Q: How does a nanobody grip a helical surface where leucines, isoleucines and a tryptophan lie among charged side chains, most of them acidic? It has to cover the oily parts without stranding the charges away from water. The target is an archaeal ArnR1-like winged helix-turn-helix domain-containing protein, or possibly one domain of it.

Target sequence: MARRTRLEVLSSILEICSGEGASKTRIVYQINLNFKNAGAYLKWLTDKGYLVKEGKMHKITPAGKEMLLDLKEICSILNIEEH

Starting nanobody: QVQLVESGGGLVQPGGSLRLSCAASGFSDEGYSNTWVRQAPGKGPEWIATIFHDLFRIYADSTKGRFTISRDNAKNTLYLQMTSLKPEDTALYYCARFERSTKDRPPHPYRGPGTQVTVSS

This is the structural model for those sequences.
């Protein structure tokens, strides 16, 4: 059974990076990724402009907030796994 | 009236290819995202791919490298190009689209009835 889709992982990262932002280490711990995979996701999100890196903190951008909304809505179509 | 209608499914041998279409009508051309989902008999829905309003694309690991999502805004049509098909790809494939609330309407997910893909010798 596929546990987490890339879509779910991206949604979780953007959620964690909302507000004050999050370091790579916090992201790794909170969503249980290895550091290499977390780095790849963070590079993608930053390169696309969904995150901005300020020091060690990754913060969501306005474009990232729009993507997070889309991701959450798509996940709601797949809502069966949550209950 | 808003509609999504999938087509292009059918019976295909392992290793074969299919291109699925999802024709949209009644939608405004406002920023939206489109998604392909499949559901095999007796299983829950499985996310396959999404193309976002800014044309960024993401794919499920199970289909990465074999499936390509695209869309033609002039035709209001979403596509899923499938190659190297396997028996485990057998499922009902359907598209979904979110239209964001921009006025008095709340955001609403739309999905089509689906098109059957059967991969068998």
């Amino acid at each position: 059974m596929a546990r987490r889709t890339r879509l779910e992982v991206l949604s979780s990262i953007l959620e964690i990076c909302s507000g004050e932002g999050a370091s790579k280490t916090r992201i790794v711990y909170q969503i249980n990724l290895n550091f290499k995979n977390a780095g790849a996701y963070l590079k993608w999100l930053t390169d696309k402009g969904y995150l901005v890196k300020e020091g060690k903190m990754h913060k969501i951008t306005p474009a990232g907030k729009e993507m997070l909304l889309d991701l959450k809505e798509i996940c709601s179509i797949l809502n069966i796994e949550e209950h | 009236q808003v509609q999504l209608v999938e087509s292009g499914g059918g019976l295909v041998q392992p290793g074969g290819s299919l291109r699925l279409s999802c024709a949209a009508s009644g939608f405004s051309d406002e920023g939206y995202s489109n998604t392909w989902v499949r559901q095999a008999p007796g299983k829950g829905p499985e996310w396959i791919a999404t193309i976002f309003h800014d044309l960024f694309r993401i794919y499920a690991d199970s289909t990465k490298g074999r499936f390509t999502i695209s869309r033609d805004n002039a035709k209001n049509t979403l596509y899923l190009q499938m190659t190297s098909l396997k028996p485990e790809d057998t499922a009902l494939y359907y598209c979904a689209r979110f239209e964001r609330s921009t006025k008095d309407r709340p955001p609403h997910p739309y999905r089509g009835p689906g098109t059957q893909v059967t991969v068998s010798s």

A: We can approach that by comparing each variant with the running best. Structures and outcomes alike are computed rather than measured, so they may be mistaken. Mutations are always in the binder, and numbering runs sequentially along each chain instead of following an antibody scheme.

Q: What does Thr35Ser + Phe52Tyr + Tyr59Leu do?

A: Predicted binding is reduced. In the starting binder, Phe52 of CDR2 rests against the target's Met67, Asp70 and Leu71, Tyr59 makes a backbone hydrogen bond to target Arg6, and Thr35 grazes target Ile74. The variant cannot be placed reliably, so there are no new contacts to show which mutation is responsible.

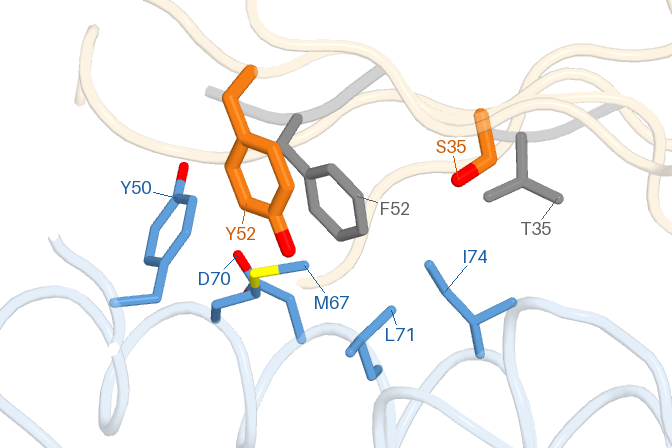
Phe52Tyr and Thr35Ser, with old side chains in gray, new ones in orange, and target residues including Met67, Asp70, Leu71 and Ile74 in blue. Each close-up shows one of several predicted models, with close polar atoms joined by dashes; the description keeps to bonds found in a majority of the models.

Q: And Pro106Leu, in CDR3?

A: Predicted binding is unchanged. Neither proline nor leucine keeps any lasting contact with the target here, and the starting design stays.

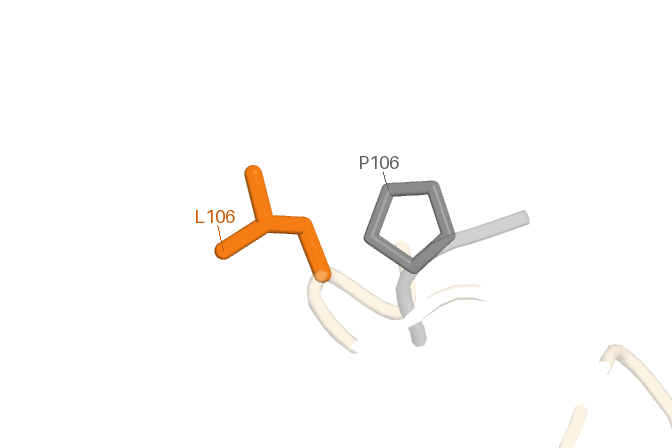
Pro106Leu, with the old binder laid onto the new pose and no target residue near enough to draw.

Q: What about Phe98Ser, in the same loop?

A: It is expected to make little difference. Phenylalanine lies against the target's Glu73, Ile74 and Ile77, while serine reaches only Glu73. The ring apparently contributes less than its contacts suggest.

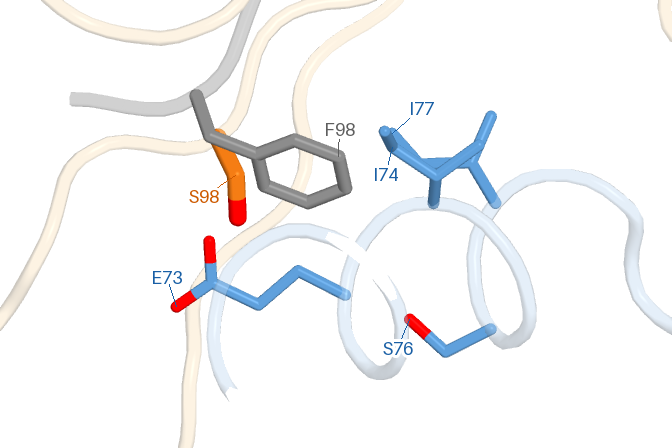
Phe98Ser beside target Glu73, Ile74, Ser76 and Ile77.

Q: How does Phe98Val compare?

A: This also leaves predicted binding about level. Valine is hydrophobic, but like serine it retains only target Glu73. The position seems tolerant, and neither replacement is kept.

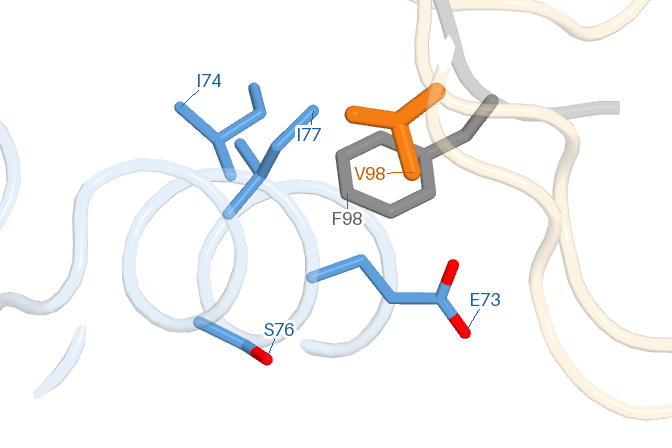
Phe98Val beside target Glu73, Ile74, Ser76 and Ile77.

Q: What happens with Phe56Val, in CDR2?

A: Predicted binding is greatly improved, and this becomes the running best. Phenylalanine touches the target's Trp44, Lys48, Tyr50 and Met67, whereas valine touches just Trp44 and Lys48. The ring may be too bulky for this spot, with a compact side chain letting the surrounding interface settle better.

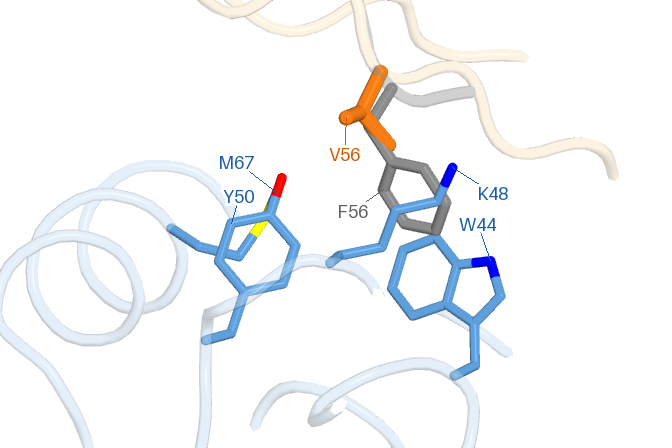
Phe56Val with target Trp44, Lys48, Tyr50 and Met67.

Q: And Val56Met from there?

A: That is expected to hurt, so valine stays. Methionine meets the same target residues, Trp44 and Lys48, and binder Pro45 even gains contact with target Leu78. The contacts do not explain the loss, though it fits a preference for a short side chain at position 56.

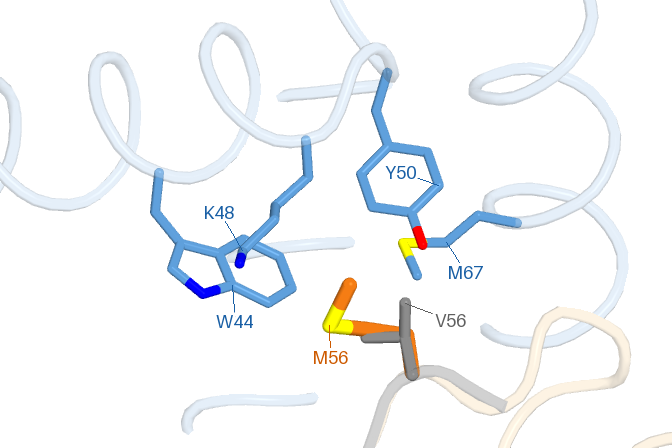
Val56Met with target Trp44, Lys48, Tyr50 and Met67.

Q: What comes of Phe98Ser + Pro107Ala + Pro109Tyr?

A: Together they are expected to help, and all are carried forward. Ser98 only brushes target Ile74, Ala107 loosens the proline's contact with target Glu73, and Tyr109 takes over the packing against target Ile77. Phe98Ser alone is neutral in the starting design, which hints that the proline replacements matter, perhaps by letting CDR3 rearrange. Neither is isolated here.

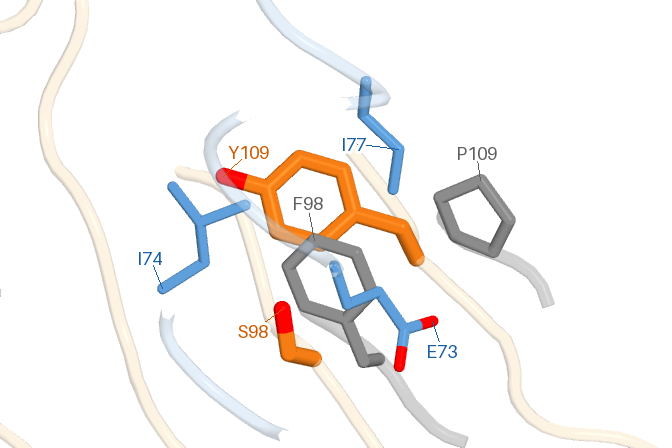
Phe98Ser and Pro109Tyr near target Glu73, Ile74 and Ile77.

Q: How about Gly31Arg + Ser33Gln + Leu55Gly?

A: Predicted binding is improved, giving a new running best. In CDR1, Arg31 forms salt bridges with target Glu66 and Asp70, where glycine has no stable contact. Gln33 lies against target Asp70 and Ile74, while serine merely skims Asp70. Position 55 stays off the target.

Elsewhere, binder Arg100 gains packing against target Asp70, binder His53 loses its hydrogen bond to that residue, and binder Val56 leaves target Lys48. A positive charge facing an acidic patch is a plausible benefit, but the credit belongs to the set.

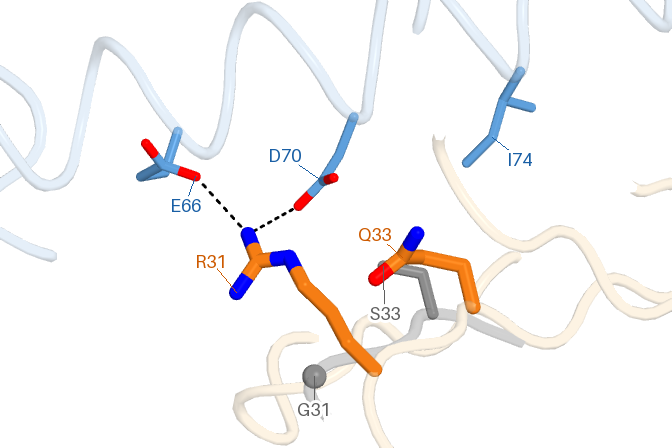
Ser33Gln and Gly31Arg with target Glu66, Asp70 and Ile74.

Q: Does Ala107Ile change anything?

A: Predicted binding stays about the same, and alanine is retained. Its faint contact with target Glu73 disappears, and isoleucine finds no steady partner. Binder Arg100 trades packing against target Asp70 for a hydrogen bond to the backbone of target Glu66.

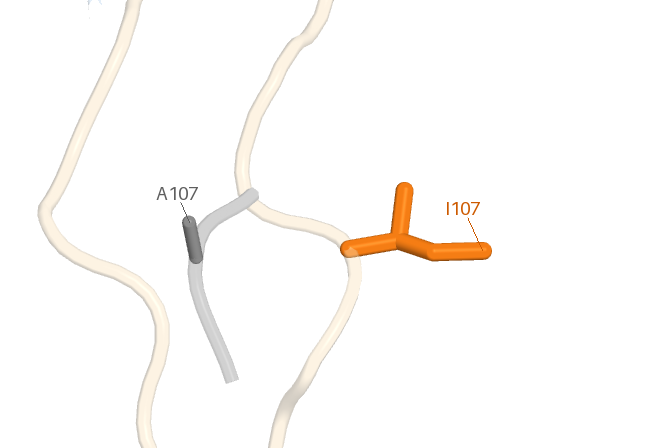
Ala107Ile, with the old binder laid onto the new pose and no target residue close enough to show.

Q: What about Tyr109His?

A: No real change in binding is expected. In the running best, Tyr109 contacts target Ile77 and Glu81 and hydrogen-bonds to the latter. Histidine keeps only Ile77, and the hydrogen bond from binder Asp54 to target Tyr50 also goes. Those bonds seem dispensable here, and a ring against Ile77 may suffice. Tyrosine stays.

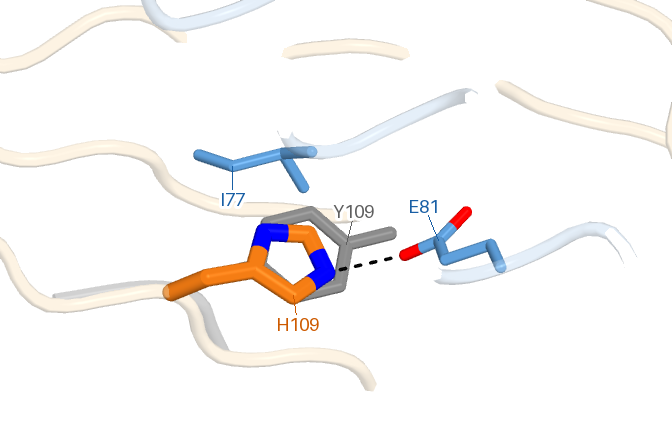
Tyr109His next to target Ile77 and Glu81.

Q: What is the result of Val56Ala + Ile58Val + Tyr59Leu?

A: This set is expected to help and becomes the running best. Ala56 still touches target Trp44, and Val58 keeps isoleucine's contacts with target Arg6, Leu7, Leu10 and Trp44. Position 59 gives up its backbone hydrogen bond and only grazes Arg6, while binder Phe52 now reaches target Leu7. Trimming CDR2 may let it sit more snugly, although the individual effects cannot be separated.

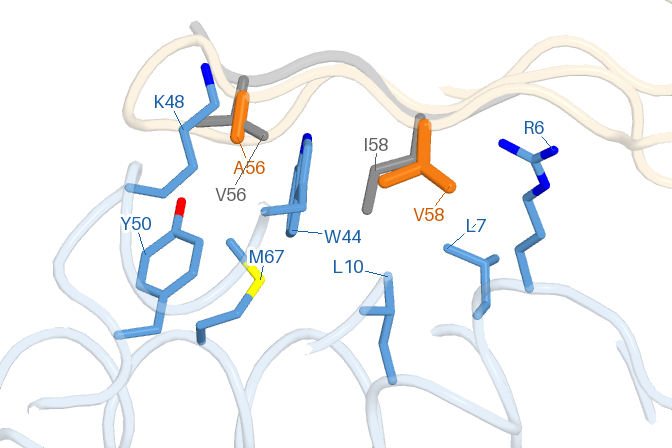
Ile58Val and Val56Ala among target residues including Arg6, Leu7, Leu10 and Trp44.

Q: And Leu59Val + Ser98Gly + Tyr109Ser?

A: Predicted binding is sharply reduced. Positions 59 and 98 touch the target only lightly before and after, while Ser109 keeps target Ile77 but loses Glu81. Binder Thr50 gains target Ile74, but the binder's Gln33, Pro45 and Phe52 lose target Asp70, Glu82 and Leu7, respectively. Removing the ring could be costly, and glycine could loosen CDR3, but neither idea is tested alone.

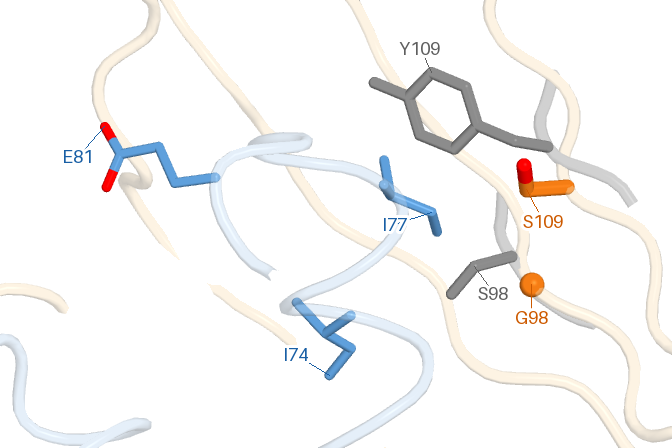
Tyr109Ser and Ser98Gly with target Ile74, Ile77 and Glu81.

Q: How does Ala56Arg + Arg100Glu + Tyr109Asn fare?

A: It is expected to hurt badly. No dependable pose emerges, so only the old contacts offer clues. Binder Arg100 forms salt bridges with target Glu66 and Asp70, which would probably repel a glutamate. The variant also puts a long side chain where alanine meets target Trp44 and removes the ring beside target Ile77. Any of these could contribute.

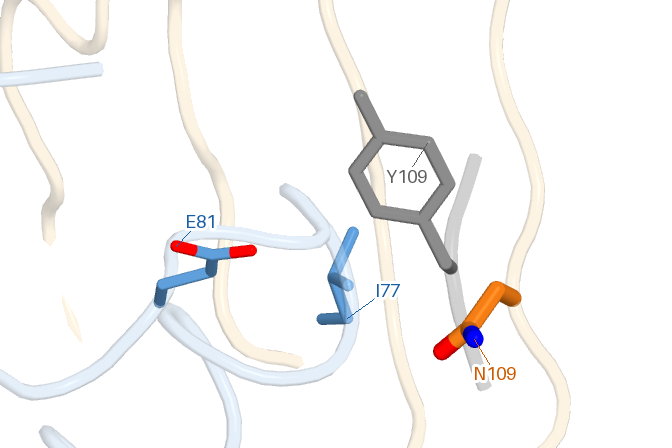
Tyr109Asn with target Ile77 and Glu81.

Q: What does Arg100Tyr do on its own?

A: It reduces predicted binding. Arginine's salt bridges to target Glu66 and Asp70 go, along with its contact with target Leu69. Tyrosine leans on Asp70 and hydrogen-bonds to it, and binder Gln33 gains a hydrogen bond there too, but these evidently do not compensate.

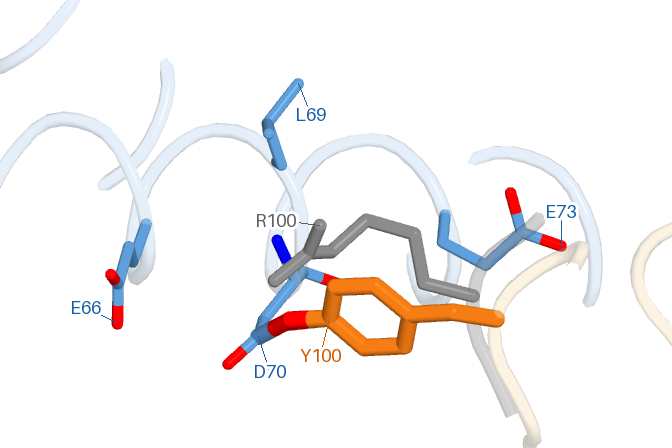
Arg100Tyr near target Glu66, Leu69, Asp70 and Glu73.

Q: And Arg100Ser?

A: Predicted binding is essentially unchanged. Serine also gives up the salt bridges, making just a hydrogen bond to target Asp70. Lost charge alone therefore cannot explain the tyrosine result, and a bulky, rigid ring may simply fit less well. The running best keeps arginine.

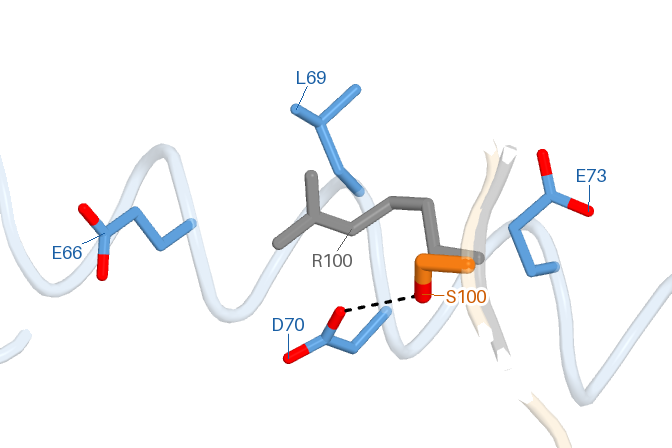
Arg100Ser near target Glu66, Leu69, Asp70 and Glu73.

Q: What follows from Phe52Ile + Leu59Val + Arg100Lys?

A: A large drop in predicted binding. Phe52 spans target Leu7, Met67, Asp70, Leu71 and Ile74, while isoleucine reaches only Met67. Val59 restores the backbone hydrogen bond to target Arg6, and Lys100 keeps a salt bridge to target Asp70. Binder His53 regains its bond to Asp70, but binder Trp47 and Asp61 lose packing against target Thr5 and Arg6, and binder Tyr109 loses its bond to target Glu81. Since position 100 tolerates serine, the missing ring is the likeliest cause, though it is not isolated.

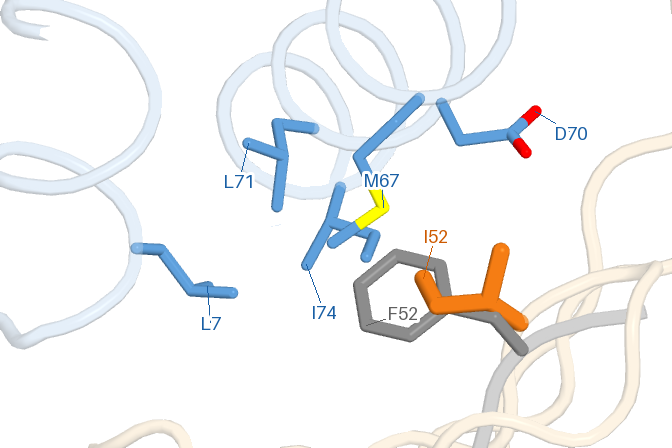
Phe52Ile among target Leu7, Met67, Asp70, Leu71 and Ile74.

Q: What about Thr50Ile + Asp54Glu + Val58Asn?

A: The combination is expected to hurt. Binder Ile50 packs more fully than threonine against target Leu7 and Ile74, but binder Phe52 loses target Leu7 and Asp70, and binder Gln33 loses Ile74. Glu54 keeps the hydrogen bond to target Tyr50 while bringing its negative charge near target Asp70. Asn58 exchanges valine's hydrophobic packing for a hydrogen bond to target Arg6. Crowding, repulsion and lost packing are all possible causes.

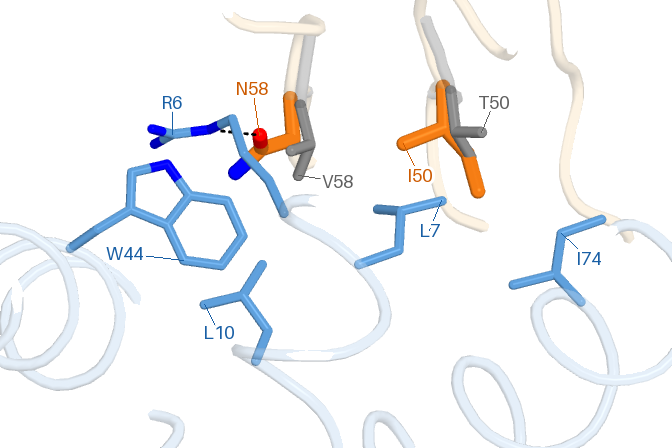
Val58Asn and Thr50Ile with target Arg6, Leu7, Leu10, Trp44 and Ile74.

Q: How does Ala56Ile + Leu59Trp + Tyr109Lys turn out?

A: Predicted binding is greatly reduced. Ile56 touches target Lys48 as well as Trp44, and Trp59, like leucine, hardly meets target Arg6. Lys109 stays on target Ile77 but hydrogen-bonds to Ser76 instead of Glu81. The binder shifts, gaining contacts with target Leu78 and Glu66 while its Val58 leaves target Leu10 and Trp44 and its Pro45 leaves Glu82. Extra bulk at 56 and the lost ring at 109 are both suspects.

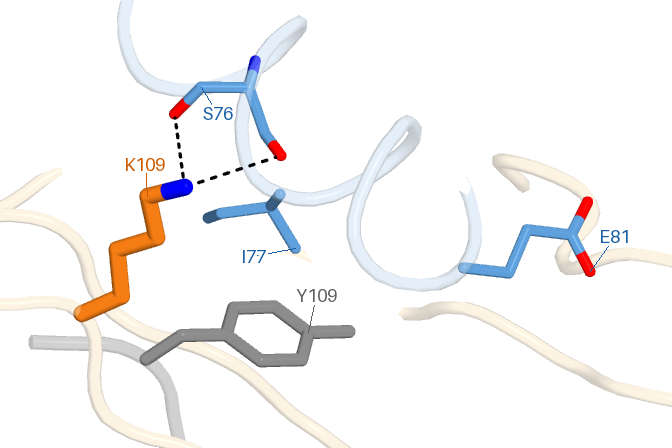
Tyr109Lys beside target Ser76, Ile77 and Glu81.

Q: And Leu59Tyr + Ser98Val + Pro106Leu?

A: These are expected neither to help nor to hurt, so they are not kept. Val98 sits more firmly than serine against target Ile74 and Ile77, position 59 still skims target Arg6, and position 106 remains out of contact. Binder Arg100 swaps its salt bridge with target Glu66 for one with Glu73, and binder Arg111 pairs with target Glu81, while some packing against target Arg6 and Asp70 is lost. The gains and losses may cancel.

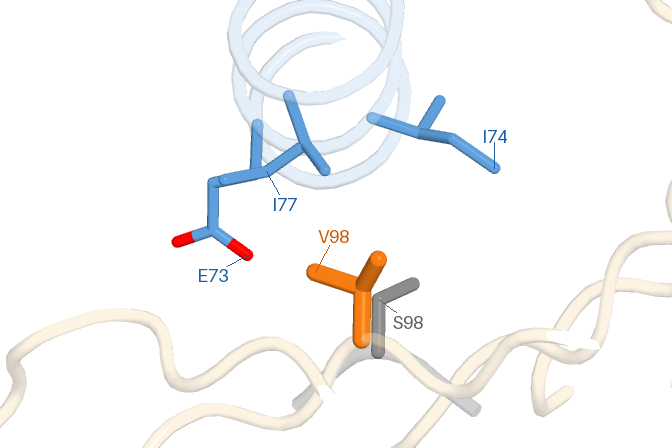
Ser98Val with target Glu73, Ile74 and Ile77.

Q: Which design is best overall?

A: The one carrying Gly31Arg + Ser33Gln + Leu55Gly + Phe56Ala + Ile58Val + Tyr59Leu + Phe98Ser + Pro107Ala + Pro109Tyr. Its predicted binding is greatly improved over the start, and its interface is modelled with confidence.

Final sequence: QVQLVESGGGLVQPGGSLRLSCAASGFSDERYQNTWVRQAPGKGPEWIATIFHDGARVLADSTKGRFTISRDNAKNTLYLQMTSLKPEDTALYYCARSERSTKDRPAHYYRGPGTQVTVSS

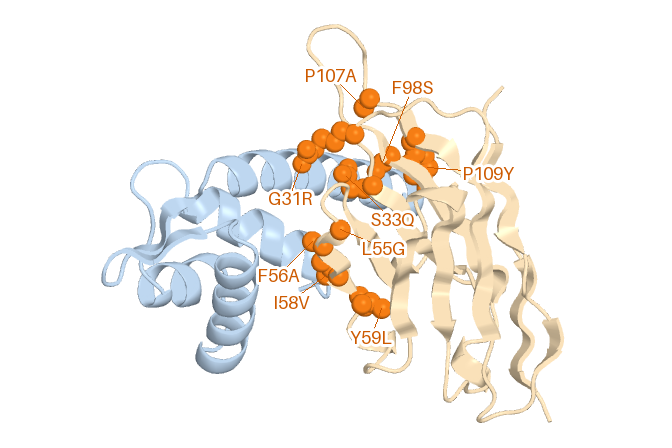
The whole final complex, with the target in pale blue, the binder in pale orange and side chains that differ from the start as orange spheres.

Q: So what does this target want from a binder?

A: The predictions favor a hydrophobic center with polar partners around it. The binder's Phe52 covers target Leu7, Met67, Leu71 and Ile74, its framework Trp47 meets target Thr5, Arg6, Leu7 and Leu78, and its Val58 reaches target Leu10 and Trp44. The clearest single lesson is to keep binder position 56 small, with valine or, as part of a set, alanine against target Trp44.

Around that center, the favored design sets Arg31, Gln33 and Arg100 against the acidic patch at target Asp70, although serine serves about as well at 100. Binder Asp61 pairs with target Arg6, and binder Asp54 and Tyr94 hydrogen-bond to target Tyr50 and Glu81, respectively. Tyrosine or histidine suits binder position 109 beside target Ile77, while binder positions 98, 106 and 107 tolerate the replacements tried.

The predictions argue against phenylalanine or methionine at binder position 56 and tyrosine at 100. Less certainly, because the evidence comes from combined mutations, they also disfavor replacing Phe52, making 58 polar, removing the ring at 109, or bringing negative charge toward the target's Asp70.